A binder for this site on the putative carboxylesterase BioH (biotin synthesis protein BioH) from Hydrogenothermaceae faces a mixed chemical surface. Alanines and a leucine lie among long, positively charged lysines, with a glutamate in an adjoining loop. Nonpolar groups favor being covered, whereas charged groups resist losing their water, and one small protein has to accommodate both.

The target sequence is: MRKIFIHGWGFSKNIWSNYFYLDDAEFLSLPFHGGSREYTSIESFADYLSKSINQPTTLIGWSLGASVSVLTALKNKNVKKLILIGFSPKFEDEKLGSPKASIKAFMLNLKKDFEKTVRNFRVSAVEKDPLCPVPEKEGSIALLNDFISLDLREALESVECETHILHGINDKIVNKEAAFFTNQKIKNSQLYLFDSHHAPFLDRDVLEIVYQ

The starting design, a 75-residue minibinder, is: MKPEGYYVIQRRNFEGKPKINVLGPQDTKEEAKELKKELREFFKEEGDDEKYNTREENYKVLKSDDEEFIEIVKQ

In silico complex, binder last:
């Protein structure tokens, strides 16, 4: 089955480098993160991805990439399986994501010193600064604003495909309550909790779940 | 794990309980004071005074190696 891996904001497809040997895997770049500079909204990006899927496909989405994966699955039944990693259905939320104050402080810092703020974010998220190019400033900030405005809480009930929810217990970016909420809303879902941070696939192999 | 630097500590209420936000980092104490000012002005304009306690005594600047900061982050 075709597999498409979608990274999170502030990183690149290089976050998946341990999986680059997989013959059936594609590694999608987010807009302004090595991908297209033709961007209107996360909804329209998901629509573009959806229109490129014409065979049974697994989407493996991390953080913002998980939100894109959910939106894509809602548009195309050829998405047979979702792997949602560090997913929040509503990122600007005290329980399901990050507090408004934290987001505002981050946005102010991005405008002041973009590259340093991205690198500090990486350390906070995954406890290291992986070999990912720094994304394009203006476009990635626009993408982030669209992500912050996204609310998928009701839409999750419409996800019918097999879904695996992977979450680090110590995730400092998205509270693990988001994983519990998502598991409760997606009828055909399984929850996997790891003693890990925002990117448990960096600490351990998740291919057993991907190929399950 | 928090990067080294200066942080704004915002003390507020959430659903009737005290809550602490750790905001930053900034390279200098002066930059953290400016972040504190910008955040307080933002929440005042948003009309969120009660939720975010925009009074100055609810906002403190601490360096990441300060014992008070370390205790806050452990919580």
């Amino acid at each position: 089955m075709r597999k498409i891996f979608i990274h999170g904001w502030g990183f690149s497809k290089n976050i998946w480098s341990n999986y680059f040997y997989l013959d059936d895997a594609e590694f999608l770049s987010l807009p302004f993160h090595g991908g297209s500079r033709e961007y209107t909204s996360i909804e329209s990006f998901a629509d573009y991805l959806s229109k490129s899927i014409n065979q049974p496909t697994t989407l493996i989405g991390w953080s913002l990439g998980a939100s894109v994966s959910v939106l894509t699955a809602l548009k195309n039944k050829n998405v047979k399986k979702l792997i949602l990693i560090g997913f929040s259905p509503k990122f600007e939320d005290e329980k399901l994501g990050s507090p408004k104050a934290s987001i505002k402080a981050f946005m102010l810092n991005l405008k002041k010193d973009f590259e340093k703020t991205v690198r500090n974010f990486r350390v906070s998220a995954v406890e290291k600064d992986p070999l990912c190019p720094v994304p394009e400033k203006e476009g990635s900030i626009a993408l982030l604003n669209d992500f912050i405005s996204l609310d998928l809480r009701e839409a999750l009930e419409s996800v019918e495909c097999e879904t695996h929810i992977l979450h680090g217990i110590n995730d400092k970016i998205v509270n693990k309550e988001a994983a519990f909420f998502t598991n409760q809303k997606i009828k055909n879902s399984q929850l996997y909790l790891f003693d890990s941070h925002h990117a448990p696939f960096l600490d351990r192999d998740v291919l057993e779940i991907v190929y399950q | 794990m928090k990067p080294e630097g200066y942080y704004v500590i915002q003390r507020r209420n959430f659903e009737g309980k005290p809550k602490i936000n750790v905001l930053g980092p900034q390279d200098t104490k002066e930059e953290a004071k400016e972040l504190k000012k910008e955040l307080r002005e933002f929440f005042k304009e948003e009309g969120d005074d009660e939720k975010y306690n925009t009074r100055e005594e609810n906002y403190k600047v601490l360096k990441s190696d300060d014992e008070e900061f370390i205790e806050i982050v452990k919580q």

All structures and effects on binding are computed rather than measured, and they may be mistaken. Each mutant is compared with the parent sequence, meaning the best design up to that point. Residues numbered 94 and above belong to the target, and all others named here belong to the binder.

The replacement E31Q alters a glutamate in the binder's first helix that rests against target K112 and forms a salt bridge with it. Predicted affinity is lower, and the parent sequence stays. The mutant cannot be placed reliably on the target. Glutamine has nearly the shape of glutamate but no charge, so lost attraction to the lysine is the likely cause.

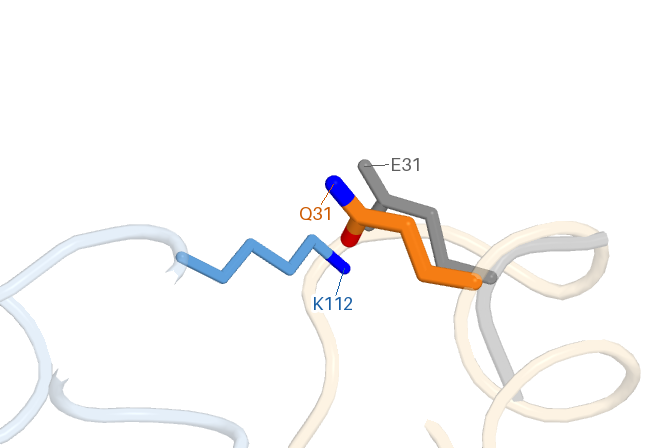
E31Q is shown beside target K112, with the mutant laid onto the parent's pose, the old side chain gray, the new one orange and the target residue blue. Only one of the repeated predictions is pictured each time, with dashes for its possible hydrogen bonds; the description keeps to bonds found in a majority of the models.

P3I and K51D together change two loop residues: P3 lies against target N120, and K51 grazes target E94. The pair is predicted to improve binding and is carried forward. I3 reaches both N120 and V123, while D51 has no lasting contact. Elsewhere, E38 gains a salt bridge to K112 and R12 meets P99, but the hydrogen bonds from the P25 backbone to N109 and from Q26 to K112 disappear, as does the contact of M1 with E127. Added nonpolar contact at V123 may help, although neither replacement is tested alone.

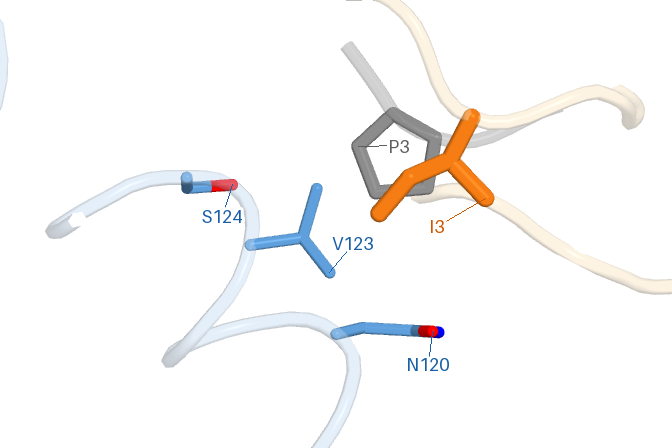
P3I is shown with target N120, V123 and S124.

E38F puts an aromatic ring in place of the helical glutamate that now pairs with target K112. By the model, this mutant is far less likely to bind, and it is discarded. No dependable binding geometry emerges. Phenylalanine cannot pair with the lysine's charge, and its rigid bulk may also fit poorly against the target helix.

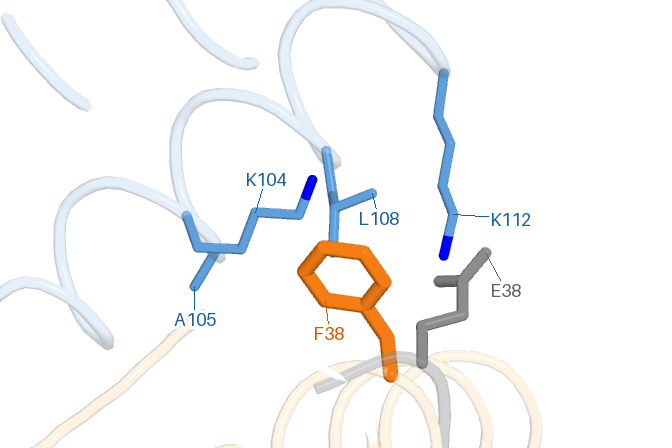
E38F, laid onto the parent's pose, is shown with target K104, A105, L108 and K112.

In the second strand, N21D replaces an asparagine that only brushes target P99, A101 and S102. The change is expected to enhance affinity and joins the parent sequence. D21 remains in marginal contact with P99 and S102, and R12 loses its contact with P99. These contacts do not explain the gain, though longer-range attraction to the lysine-rich surface could.

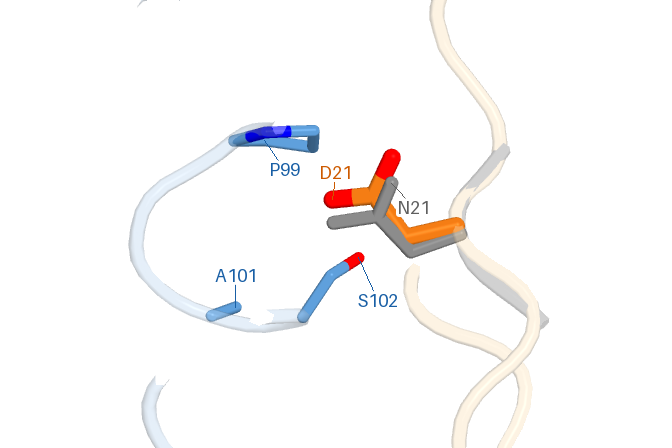
N21D is shown near target P99, A101 and S102.

The next mutant combines P25N, at a loop proline lightly touching target N109 and N120, with L39F, at a helical leucine seated on target K104 and A105. Predicted affinity is much lower, so neither is kept. The complex has no trustworthy arrangement. The larger ring may crowd the target helix, or losing proline may loosen the loop; the two effects cannot be separated.

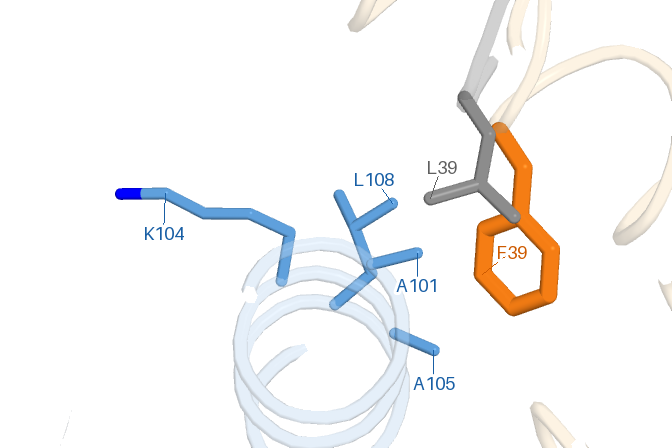
L39F is shown with target A101, K104, A105 and L108.

Q26E adds a charge to a loop residue that hydrogen-bonds to target N109. The model makes this mutant more likely to bind, and it becomes the parent sequence. E26 keeps the hydrogen bond and adds a salt bridge to K112. Glutamate probably suits the position because it preserves the reach of glutamine and still accepts a hydrogen bond, while complementing the nearby lysine.

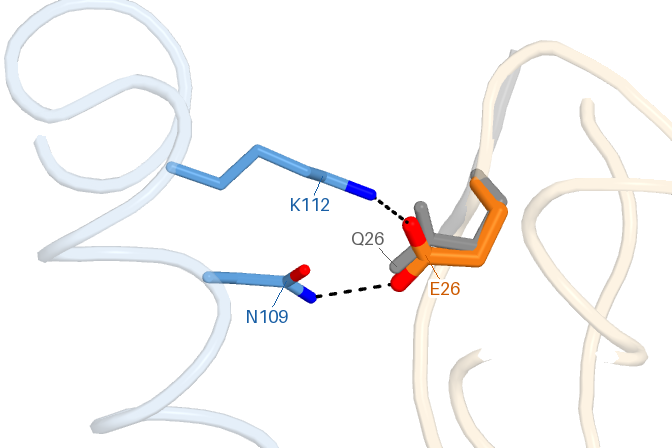
Q26E is shown with target N109 and K112.

E15A and L35D change a loop glutamate paired with target K95 and a helical leucine covering target A105 and L108. Together they are predicted to impair binding severely, and both are dropped. The mutant's position on the target is uncertain. Removing a salt bridge and pressing a carboxylate against nonpolar side chains could each be costly. Although the net charge is unchanged, the location of each charge appears to matter.

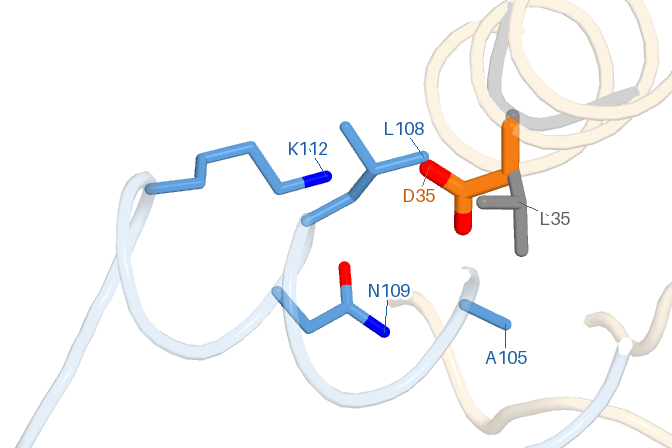
L35D, laid onto the parent's pose, is shown with target A105, L108, N109 and K112.

F43Y adds a hydroxyl to a ring in the first helix that lies against target K100 and A101. It is expected to reduce affinity, so phenylalanine is retained. Y43 touches A101 but no longer K100. E38 gains contact with L108 as L39 loses it, and D21 leaves P99. The hydroxyl may be hard to accommodate here, disturbing the ring and the packing around it.

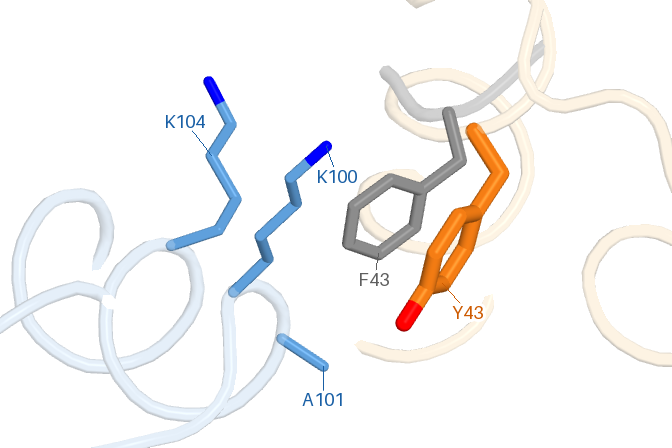
F43Y is shown with target K100, A101 and K104.

D21N restores asparagine where the aspartate touches target P99 and sits near the like charge of E94, while F42A removes a helical ring resting on target K104. This double mutant is much less likely to bind, by the model, and is set aside. The binder shifts on the target, and neither new residue holds a steady contact. Earlier designs occupy the site with N21, which suggests that loss of the ring contributes, but F42A is not tested alone.

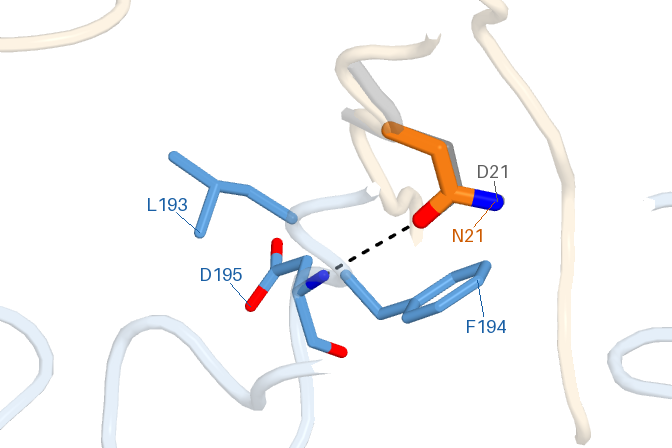
D21N is shown with target L193, F194 and D195, with the parent binder laid onto the mutant's pose.

L23G removes the side chain of a second-strand leucine that sits over target A101 and S102. Predicted affinity is far lower, and the leucine stays. G23 only skims A105, although V22 gains a backbone hydrogen bond to S102. Such small target residues probably need a substantial binder side chain to fill the space above them, and glycine may also destabilize the strand.

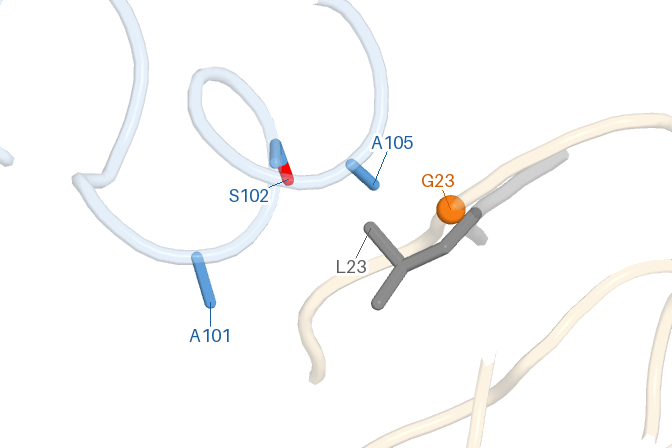
L23G is shown with target A101, S102 and A105.

E46R reverses the charge of a helical glutamate that forms a salt bridge with target K100. The replacement is predicted to impair binding and is not adopted. R46 finds no stable partner on the target, consistent with an attractive pair giving way to two positive side chains that avoid each other.

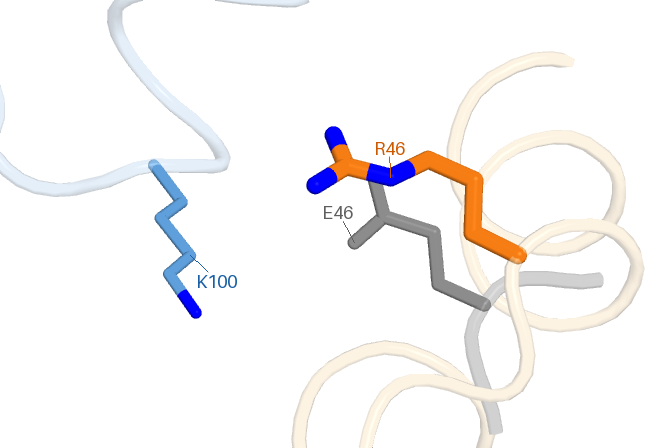
E46R is shown with target K100.

In the first strand, F14Y modifies a ring that contacts target E94 and K95. Predicted affinity is essentially unchanged, and the parent sequence is kept. Y14 stays against E94 but loses K95. The neutral outcome suggests that there is room for a hydroxyl here and that the ring's contact with K95 matters little.

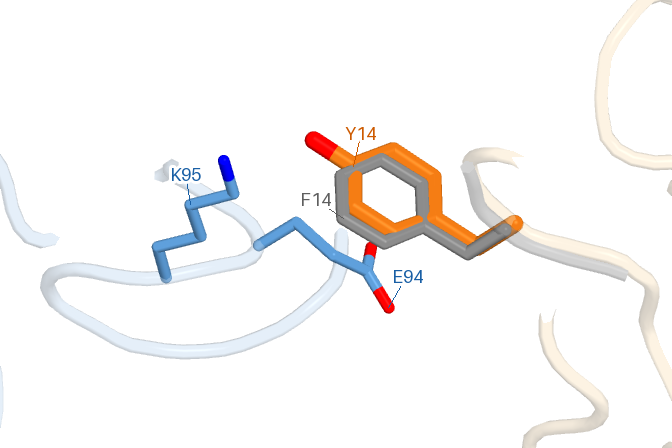
F14Y is shown with target E94 and K95.

I3P and E26Q return two loop positions to their starting residues. In the parent sequence, I3 touches target N120 and V123, and E26 engages target N109 and K112. The combination is expected to reduce affinity sharply and is rejected. P3 retains only N120, Q26 retains only the hydrogen bond to N109, and L39 loses L108. This agrees with the earlier gains from mutants carrying I3 and E26, without showing how the loss divides between them.

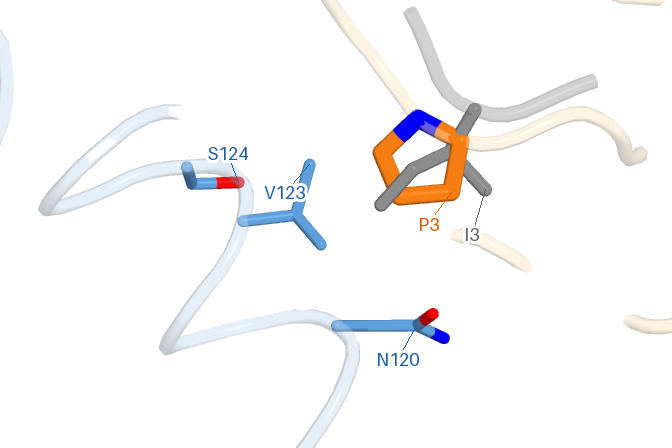
I3P is shown with target N120, V123 and S124.

K36A, in the first helix, and N58K, in the third strand, replace residues with no persistent target contact. Predicted affinity is higher, and both enter the parent sequence. Neither new residue engages the target. L23 extends its contact to A105, whereas D21 loses P99 and L39 loses L108. The contacts offer no clear explanation, and an effect through the binder's own fold is only a possibility.

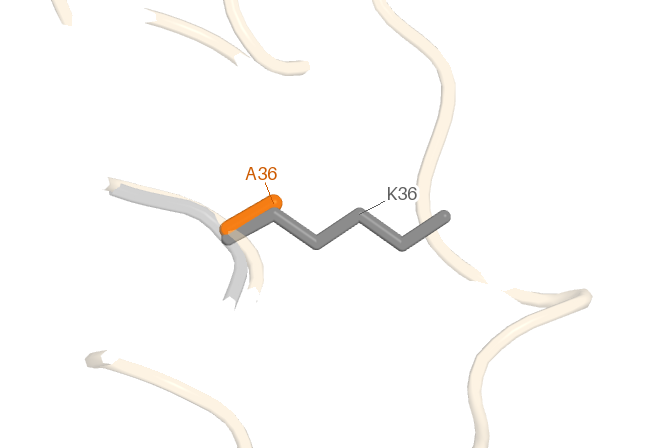
K36A is shown, with no target residue near enough to be drawn.

F14D and E26I alter the strand ring lying against target E94 and K95 and the loop glutamate bonded to target N109 and K112. By the model, the mutant is far less likely to bind, so the parent sequence stands. No reliable complex is obtained. Aspartate could repel E94 while giving up the ring's packing, and an isoleucine side chain can make neither polar interaction of E26. Either change could account for the loss.

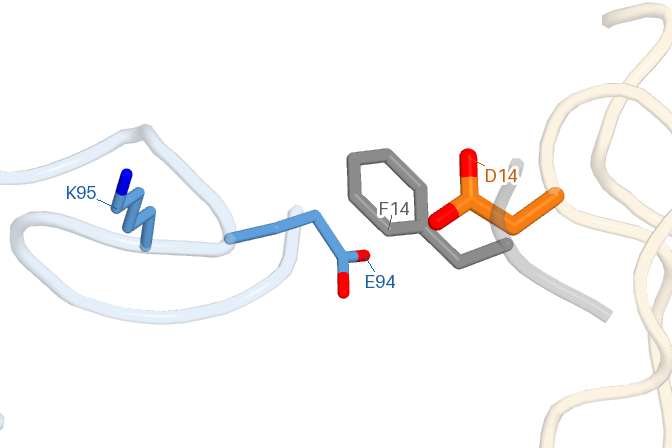
F14D is shown with target E94 and K95.

A triple mutant carries I3N, E15W and L23N. Beforehand, I3 contacts target N120 and V123, E15 pairs with K95, and L23 covers A101, S102 and A105. The set is predicted to impair binding greatly and is not retained. Its placement on the target is unresolved. Two nonpolar contact residues become polar and a salt-bridging charge is removed, all plausible penalties whose shares are unknown.

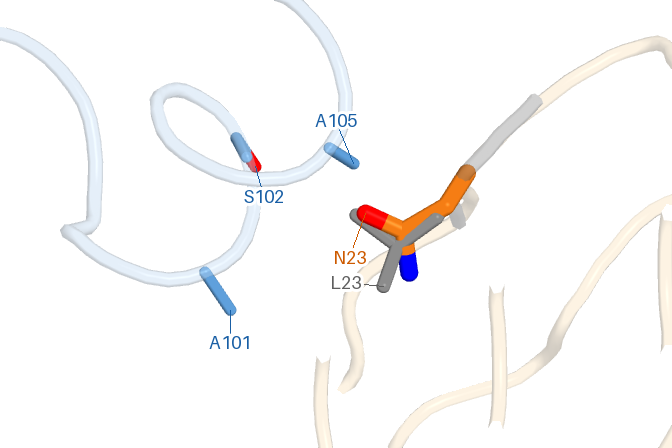
L23N, laid onto the parent's pose, is shown with target A101, S102 and A105.

K44E, in the first helix, is combined with the loop replacements T54P and E57L; none of the old residues consistently touches the target. The three are expected to enhance affinity and are carried forward. The new residues also lack steady contacts, but D49 gains a salt bridge to K100 and D21 regains P99. Meanwhile, D51 approaches the like charge of E94, and F14 loses K95. Proline may steady the loop, or the more negative net charge may suit the lysines, but no single replacement can be credited.

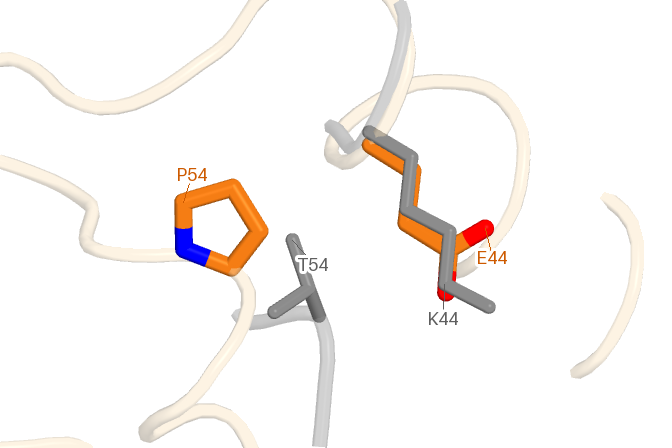
K44E and T54P are shown, with no target residue close enough to appear.

This last mutant is the best design overall, with a much higher predicted affinity than the start. It carries P3I, N21D, Q26E, K36A, K44E, K51D, T54P, E57L and N58K, and its interface is modelled with confidence.

Its sequence is: MKIEGYYVIQRRNFEGKPKIDVLGPEDTKEEAKELAKELREFFEEEGDDEDYNPRELKYKVLKSDDEEFIEIVKQ

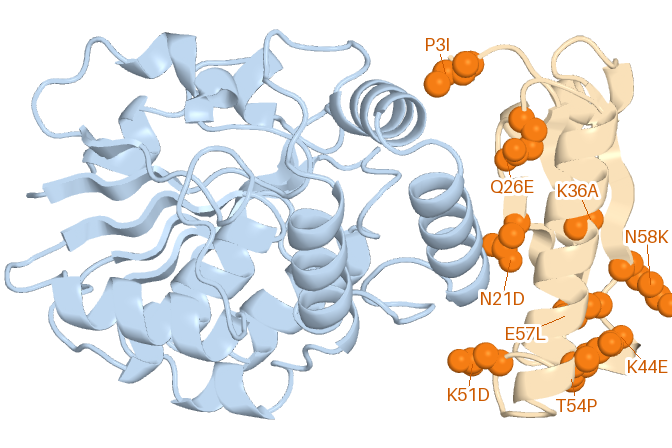
The whole final complex is shown with the target pale blue, the binder pale orange and the side chains that differ from the start as orange spheres.

The predictions favor a nonpolar center laid over the target helix from K100 to L108. Binder L23, L35 and L39 cover its alanines and their neighbors, while F42 and F43 lie along K100 and reach K104 and A101, respectively. Y52, which is never varied, also rests on K100 and A101 and hydrogen-bonds to their backbone and to E94. Toward the edges, the favored designs have isoleucine at position 3, against N120 and V123, and an aromatic ring at position 14, where phenylalanine and tyrosine fare alike.

Around this center, the predictions favor acidic side chains facing the target's lysines: E15 at K95, D27 at K116, and E46 and D49 at K100. Basic R12 and K19 complement target E94. Single replacements also support aspartate at position 21 and glutamate at positions 26, 31 and 38. Each of these glutamates pairs with K112 at some stage, although none of those salt bridges appears in the final model, where E26 bonds to N109 and E38 lies against L108. Negative charge in this region may therefore matter more than any fixed pairing.

The changes to avoid, by the model, are neutralizing or reversing the acids tested near the lysines, removing the side chain of L23, and adding a hydroxyl to F43. Charge at positions 14 and 35, extra bulk at 39 and truncation at 42 are also suspect, though each is seen only alongside another replacement. Positions without direct contacts remain worth varying, since changes there can also raise predicted affinity.